The target is a DUF4254 domain-containing protein from Actinomycetota.

Target sequence: MIAVGSRHGHRRAILRAMFRRKPDLPPDLHAAWWSFVDCAEVIEAGRRVLLGTLPTGRVEPAPIGAGTDAVRRSITDARAWMPDWRLDELEHDWQECVDALDAAEKALDDVDQVAASTDELEELLTILQDVIDPLDTFADAEREWRRRWRPPKERADVG

Starting minibinder sequence: SEEIERVLAMINEIFEELAEMEREGPTPKGIRRIRFRIEYLEVHVEKALAAGDPSEEDELEALLELLKEAREKLREIVERARAAA

Every structure and binding effect described here is a computer prediction rather than a measurement.

## Trial 1: R32H + Y40L

What happens with R32H + Y40L, both in the binder's second helix? The variant is predicted to bind worse, so the starting sequence remains the working design. His32 still rests on the target's Asp133 but lacks arginine's salt bridges to Asp136 and Asp140. Leu40 fits against target leucines, yet has no hydroxyl to replace tyrosine's hydrogen bond to the Pro55 backbone. Either mutation could be responsible.

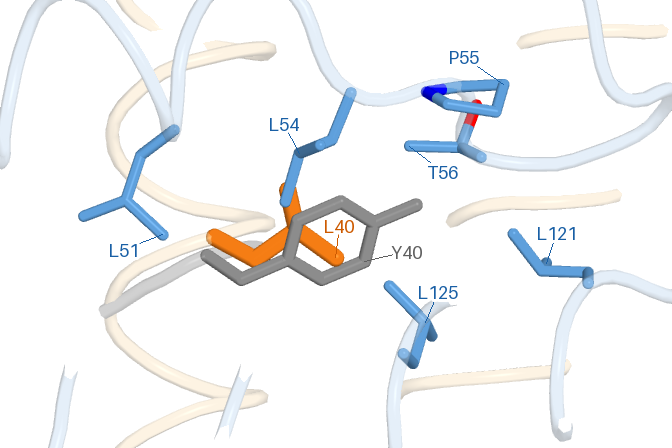
Y40L near target Leu54, Pro55 and Leu125, with the old side chain in gray, the new one in orange and target residues in blue. The close-ups each come from a single predicted structure, whose polar contacts are dashed; some don't hold up in repeat predictions, and the text doesn't count them.

## Trial 2: R32V + E39D

How does the same helix take R32V + E39D? The result is a predicted loss, and the pair is dropped. Val32 touches the target's Asp133 but cannot form salt bridges with the acids nearby. The shorter Asp39 keeps its bridge to target Arg47 while losing contact with Leu51. A new bridge from binder Arg35 to target Asp136 apparently falls short of compensating.

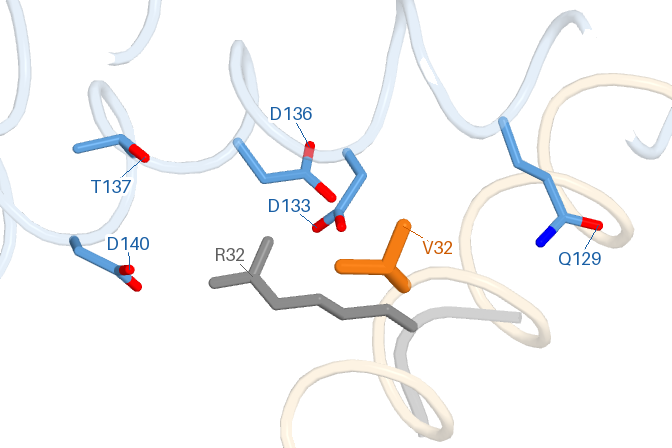
R32V beside target Gln129, Asp133, Asp136 and Asp140.

## Trial 3: R33N + F36K

What does R33N + F36K do in the second helix? It is predicted to bind far worse and is discarded. The modelled complex is too uncertain to read new contacts from. Beforehand, binder Arg33 pairs with target Glu122, and binder Phe36 nestles among the target's Leu51, Leu125, Leu128, Gln129 and Ile132. Putting a charge into that mostly greasy patch is a likely cause, though the mutations aren't separated.

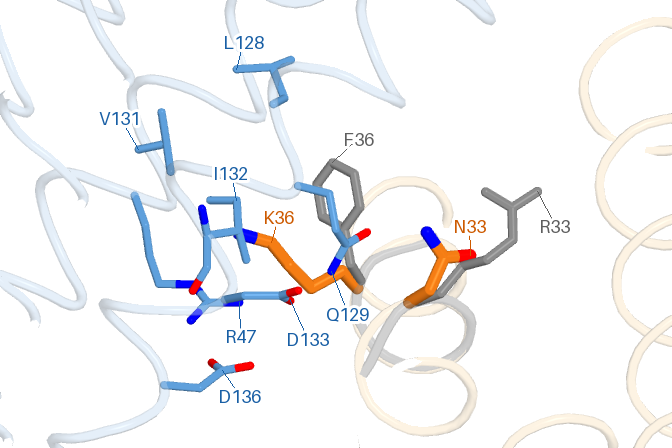
R33N + F36K laid onto the earlier pose, near target Leu128, Gln129 and Ile132.

## Trial 4: R33K + R37V

What if R33K + R37V replaces two arginines a helical turn apart? This is predicted to diminish binding, and the working design stands. Both arginines form salt bridges with the target's Glu122, and Arg37 also lies against Leu125. Afterwards, binder Lys33 only grazes the target and Val37 makes no lasting contact, which plausibly leaves Glu122 without a good partner.

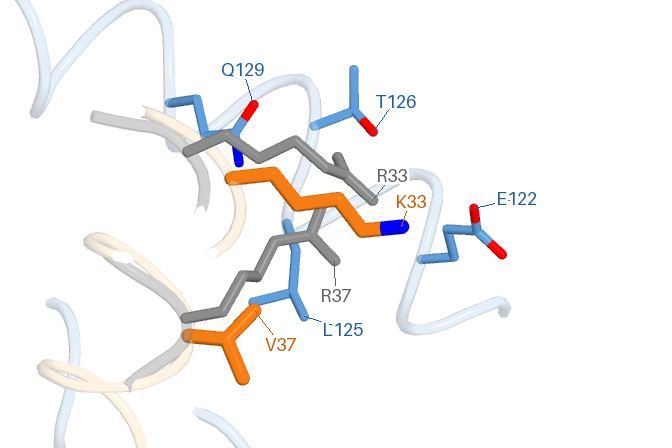
R33K + R37V opposite target Glu122, Leu125 and Gln129.

## Trial 5: R6N

Over in the binder's first helix, what is the effect of R6N? It brings a predicted gain and joins the working design. Like the arginine, Asn6 hydrogen-bonds to the backbone of target Thr56, but it rests on Thr56 itself instead of Gly57. Binder Met10 now reaches Thr56 too. A compact polar side chain may let this helix sit more snugly against the target's loop.

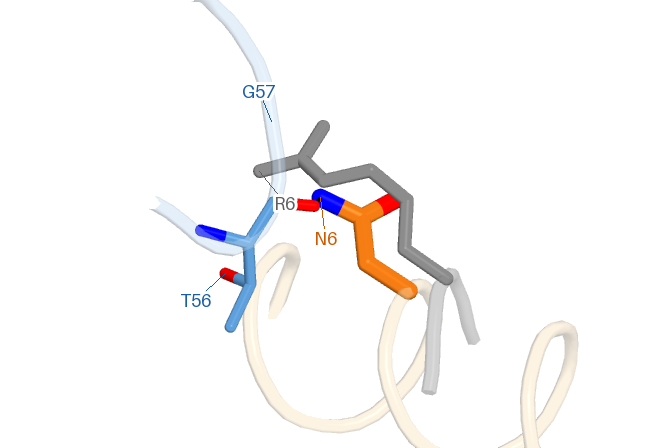
R6N next to target Thr56 and Gly57.

## Trial 6: Y40W

How does a larger ring fare in the second helix, with Y40W? The variant is predicted to bind more weakly, so Tyr40 stays. Tryptophan keeps contact with target Leu54 and Leu125 and adds Thr56 and Leu121, but gives up the hydrogen bond to the Pro55 backbone. Binder Asn6 also loses its hold on Thr56. Here, the extra surface seems not to repay the lost bonds to the loop.

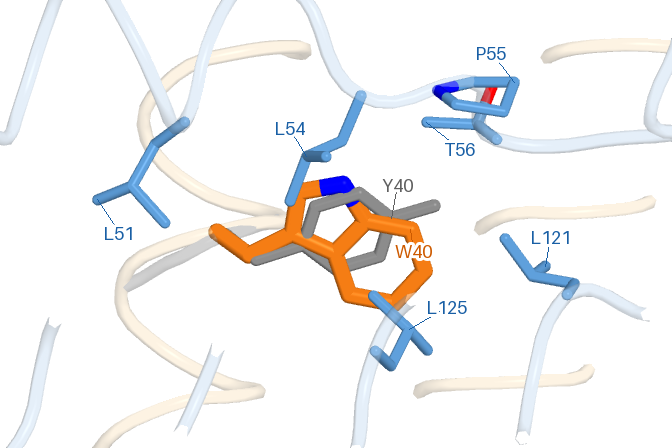
Y40W near target Leu54, Pro55, Thr56 and Leu121, with the old binder laid onto the new pose.

## Trial 7: R33Q

What comes of removing a charge from the second helix with R33Q? A predicted loss follows, and the mutation is set aside. Gln33 leans on target Gln129 in place of arginine's salt bridge to Glu122, and the backbone of binder Arg32 loses its hydrogen bond to Gln129. Those changes may together explain the cost in this design, without proving either bond essential.

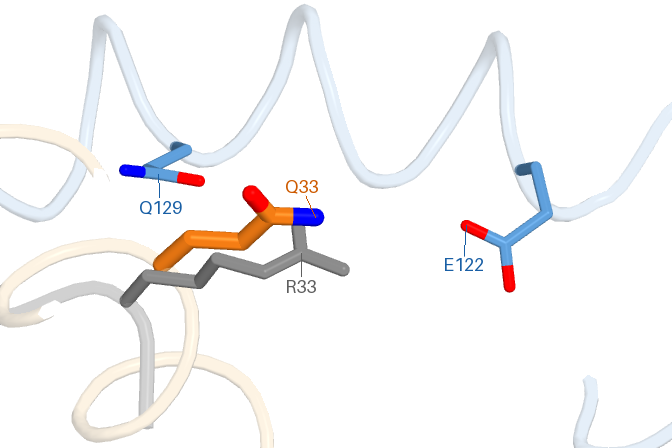
R33Q with target Glu122 and Gln129.

## Trial 8: E46D

Farther along the second helix, what does shortening an acid with E46D do? Predicted binding is about the same, and the working design keeps Glu46. Glutamate forms a salt bridge with target Arg48, whereas aspartate, one carbon shorter, finds no stable partner. The bridge appears to be worth little, as is common for charge pairs that compete with water.

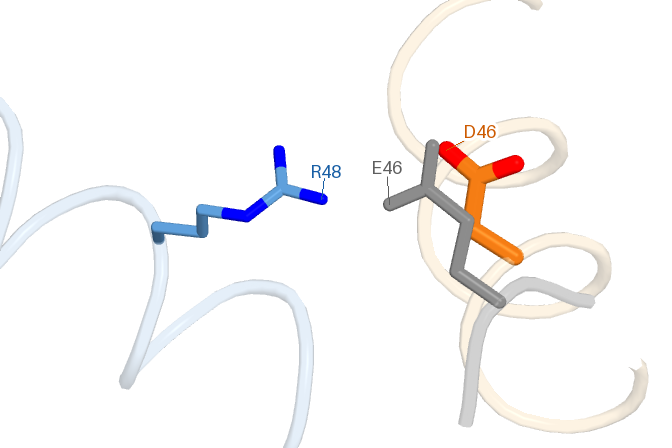
E46D across from target Arg48.

## Trial 9: V43P

How does the second helix respond to V43P? The binder is predicted to bind worse, so valine is retained. Val43 sits against target Arg48 and Leu51, while proline holds on to neither. The binder shifts, and its Glu39 and His44 lose contacts with Leu51 as its Glu46 parts from Arg48. Proline lacks the backbone NH that a helix relies on, so distortion may explain the spread.

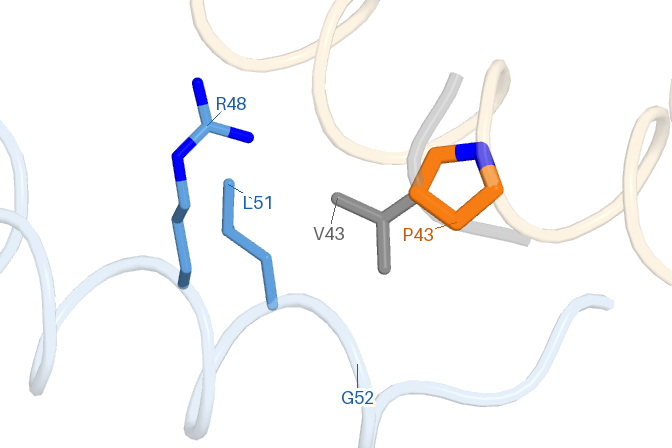
V43P beside target Arg48, Leu51 and Gly52.

## Trial 10: R33K + E39D

What about R33K + E39D, two swaps in the second helix that preserve charge? Together they are predicted to boost binding, and both are carried forward. Asp39 lets go of target Leu51 and now presses against Arg47 as well as forming a salt bridge with it. Lys33 loses the bridge to target Glu122 and merely brushes Gln129.

These contacts don't clearly explain the gain. Each mutation also appears in an earlier losing pair, a reminder that a pair's result is no verdict on either member.

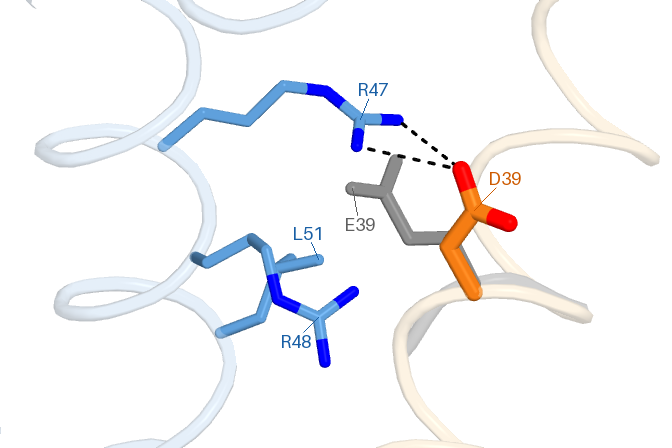
E39D near target Arg47, Arg48 and Leu51.

## Trial 11: M10L + H44K

What happens when M10L + H44K changes the first and second helices at once? The variant is predicted to bind more tightly and becomes the working design. Leu10 touches target Thr56 and Leu121, just as methionine does. Lys44 keeps histidine's hydrogen bond to the backbone of target Leu54 and trades the one to Leu51 for Gly52.

Binder Asn6, Phe36 and Tyr40 also gain contacts, with target Thr56, Leu54 and Leu51 respectively. A flexible amine suits exposed backbone carbonyls and may help the surfaces close up, but Leu10 could deserve the credit too.

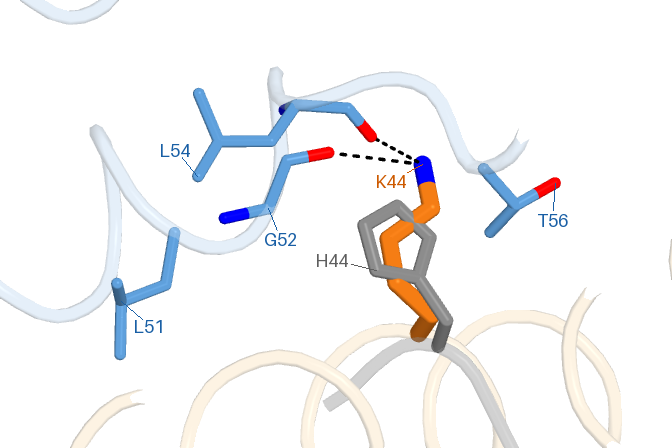
H44K with target Leu51, Gly52, Leu54 and Thr56.

## Trial 12: K33Y

What does an aromatic ring do early in the second helix, with K33Y? There is little predicted change, and Lys33 stays. Tyrosine settles against target Leu125 and Gln129, where lysine hardly makes contact. Meanwhile, binder Phe36 loses touch with Gln129, and binder Arg37 loses its bridge to target Glu122. The gains and losses may simply cancel.

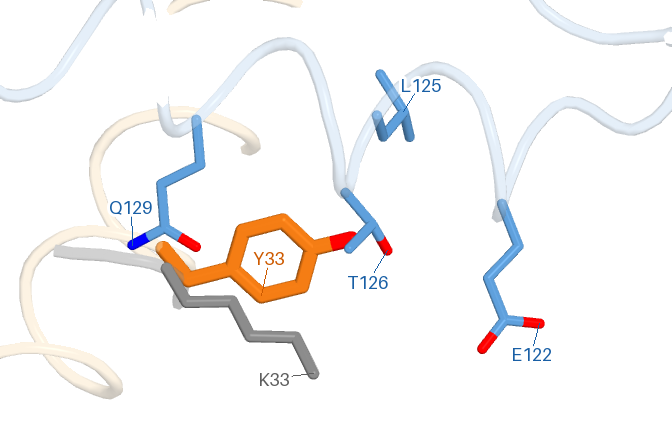
K33Y near target Glu122, Leu125 and Gln129.

## Trial 13: R37T + Y40L

How do the smaller side chains of R37T + Y40L fare in the middle of that helix? They bring a large predicted loss, and neither is kept. Thr37 makes neither arginine's salt bridge to target Glu122 nor its contact with Leu125. Leu40 still meets target Leu51 and Leu54, but loses Leu125 and the hydrogen bond to Pro55. Both positions thus withdraw from Leu125 and shed a polar link, which may account for the size of the drop.

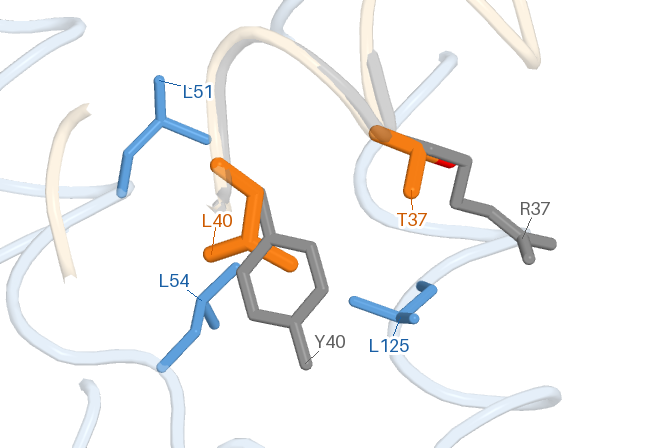
R37T + Y40L near target Leu51, Leu54 and Leu125, with the old binder laid onto the new pose.

## Trial 14: Y40W

What does Y40W do in the current working design? This time it is predicted to bind about equally well, and Tyr40 remains. Tryptophan again exchanges the bond to target Pro55 for contact with Thr56 and Leu121, while binder Leu10 loses touch with Leu121. Now, however, binder Asn6 gains a hydrogen bond to Thr56. That may explain the difference from trial 6, and suggests that a mutation's cost depends on its neighbors.

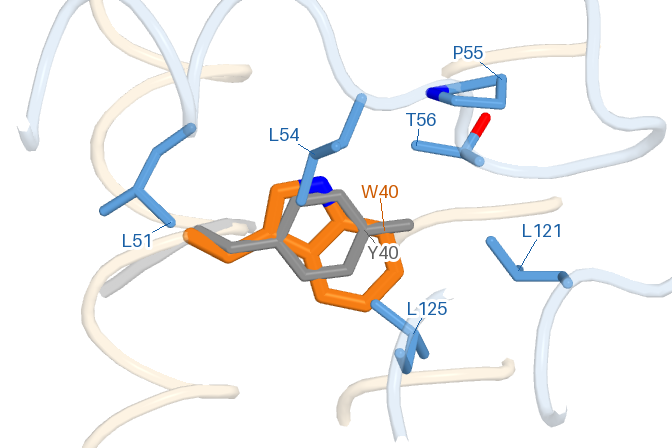
Y40W among target Leu51, Leu54, Thr56, Leu121 and Leu125.

## Trial 15: F36I + E46M

What is the result of F36I + E46M in the second helix? The pair is predicted to bind much more weakly and is rejected. Ile36 retains target Leu128, Gln129 and Ile132, but misses Leu51, Leu54 and Leu125, which the phenyl ring also reaches. Met46 loses the bridge to target Arg48, and binder Lys47 loses its bond to the target's Gly52 backbone. Since the Arg48 bridge seems dispensable in trial 8, the missing ring is the likelier cause, though it isn't tested alone.

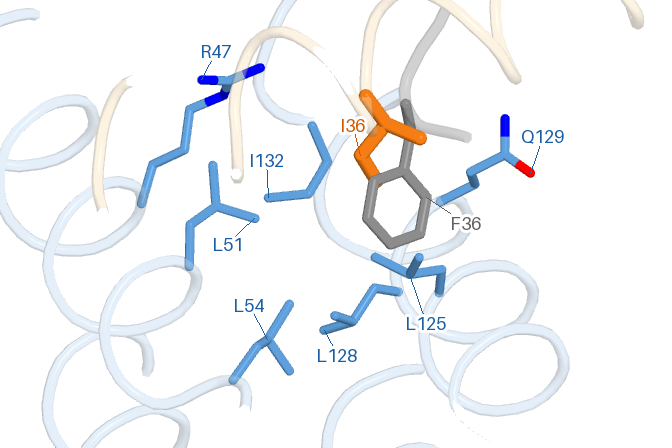
F36I with target Leu51, Leu54, Leu125, Leu128 and Ile132.

## Trial 16: R37N

What follows from R37N alone, midway along the second helix? It is predicted to diminish binding, so Arg37 stays. Asparagine cannot form the salt bridge to target Glu122 and only skims Leu125. Binder Phe36 and Tyr40 also slip away from target Leu54 and Leu51, respectively. Arginine probably suits this spot because its long stem covers the leucine while its charged tip reaches the acid.

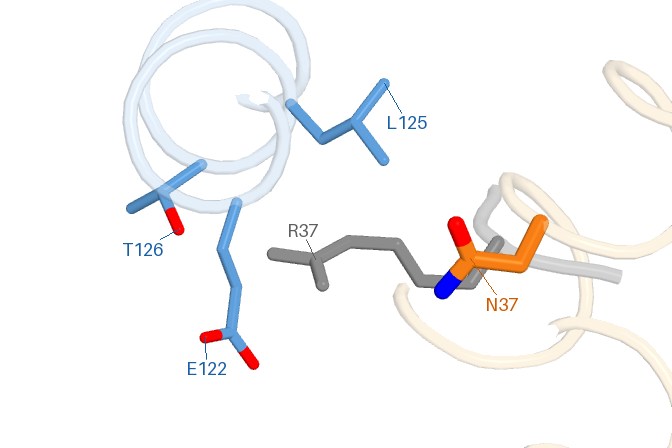
R37N opposite target Glu122, Leu125 and Thr126.

## Trial 17: R32N

And the same swap near the start of that helix, R32N? Predicted binding holds roughly level, and the working design is unchanged. Asn32 loses arginine's bridge to target Asp140 and its bond to the Asp133 backbone. It still rests on Asp133, though, and its own backbone bonds to target Gln129. A positive charge seems optional here, so its removal alone may not explain trials 1 and 2.

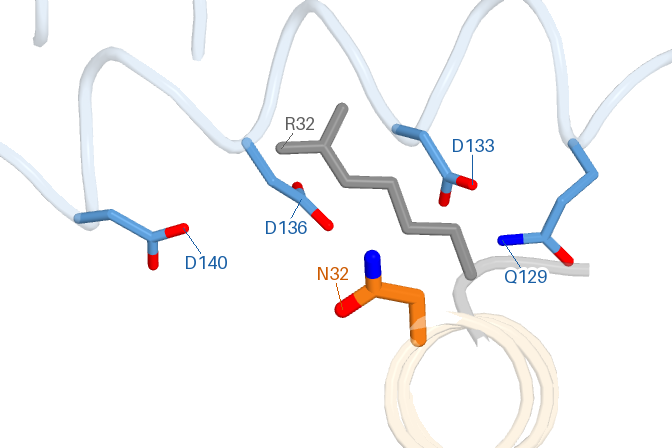
R32N beside target Gln129, Asp133, Asp136 and Asp140.

## Trial 18: R37I + V43T

How does R37I + V43T play out in the second helix? It is predicted to bind far worse and is not adopted. Ile37 forfeits the bridge to target Glu122 and scarcely reaches Leu125. Thr43 puts a hydroxyl where valine offers a methyl group, and its contact with target Leu51 becomes faint. In the first helix, Val7 and Leu10 lose target Thr56 and Leu121, respectively. Both mutations plausibly loosen the fit, though their shares are unknown.

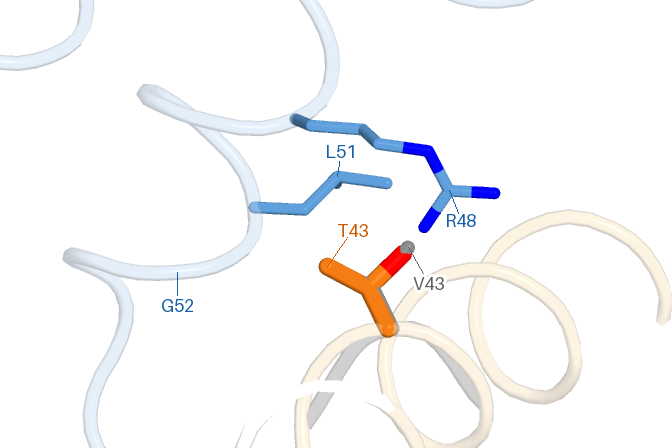
V43T near target Arg48, Leu51 and Gly52, with the old binder laid onto the new pose.

## The final design

The best design is the one from trial 11, carrying R6N + M10L + R33K + E39D + H44K. It is predicted to bind far better than the starting sequence, with a confidently modelled interface.

Final sequence: SEEIENVLALINEIFEELAEMEREGPTPKGIRKIRFRIDYLEVKVEKALAAGDPSEEDELEALLELLKEAREKLREIVERARAAA

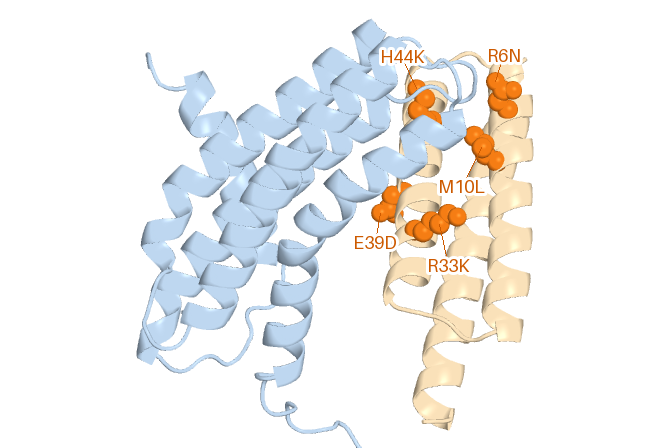
The final complex, with the target in pale blue, the binder in pale orange and side chains that differ from the start as orange spheres.

## What this target wants

The predictions favor a hydrophobic center on the binder's second helix, facing the target's Leu51, Leu54, Leu125, Leu128 and Ile132. Binder Phe36 spans that patch and Val43 covers Leu51. Binder Tyr40 adds another ring and a hydrogen bond to the target's Pro55 backbone, and tryptophan at best matches it. Alongside them, binder Arg37 supplies length and positive charge for target Leu125 and Glu122, and every variant replacing it is predicted to bind worse.

Along the target's stretch from Gly52 to Thr56, the predictions favor close packing and hydrogen bond donors: the binder's compact Asn6, and Leu10 with Lys44, tested only together. Binder Asp39, facing target Arg47, is likewise favored in combination with Lys33. Other salt bridges seem to matter less, since the binder tolerates asparagine at 32 and aspartate at 46. Position 33 is mixed, with glutamine trailing arginine but tyrosine matching lysine.

The predictions argue against proline at binder position 43 and short, uncharged residues at 37. The largest predicted losses all come from double mutations that remove Phe36 or Arg37, making those the binder residues to preserve first.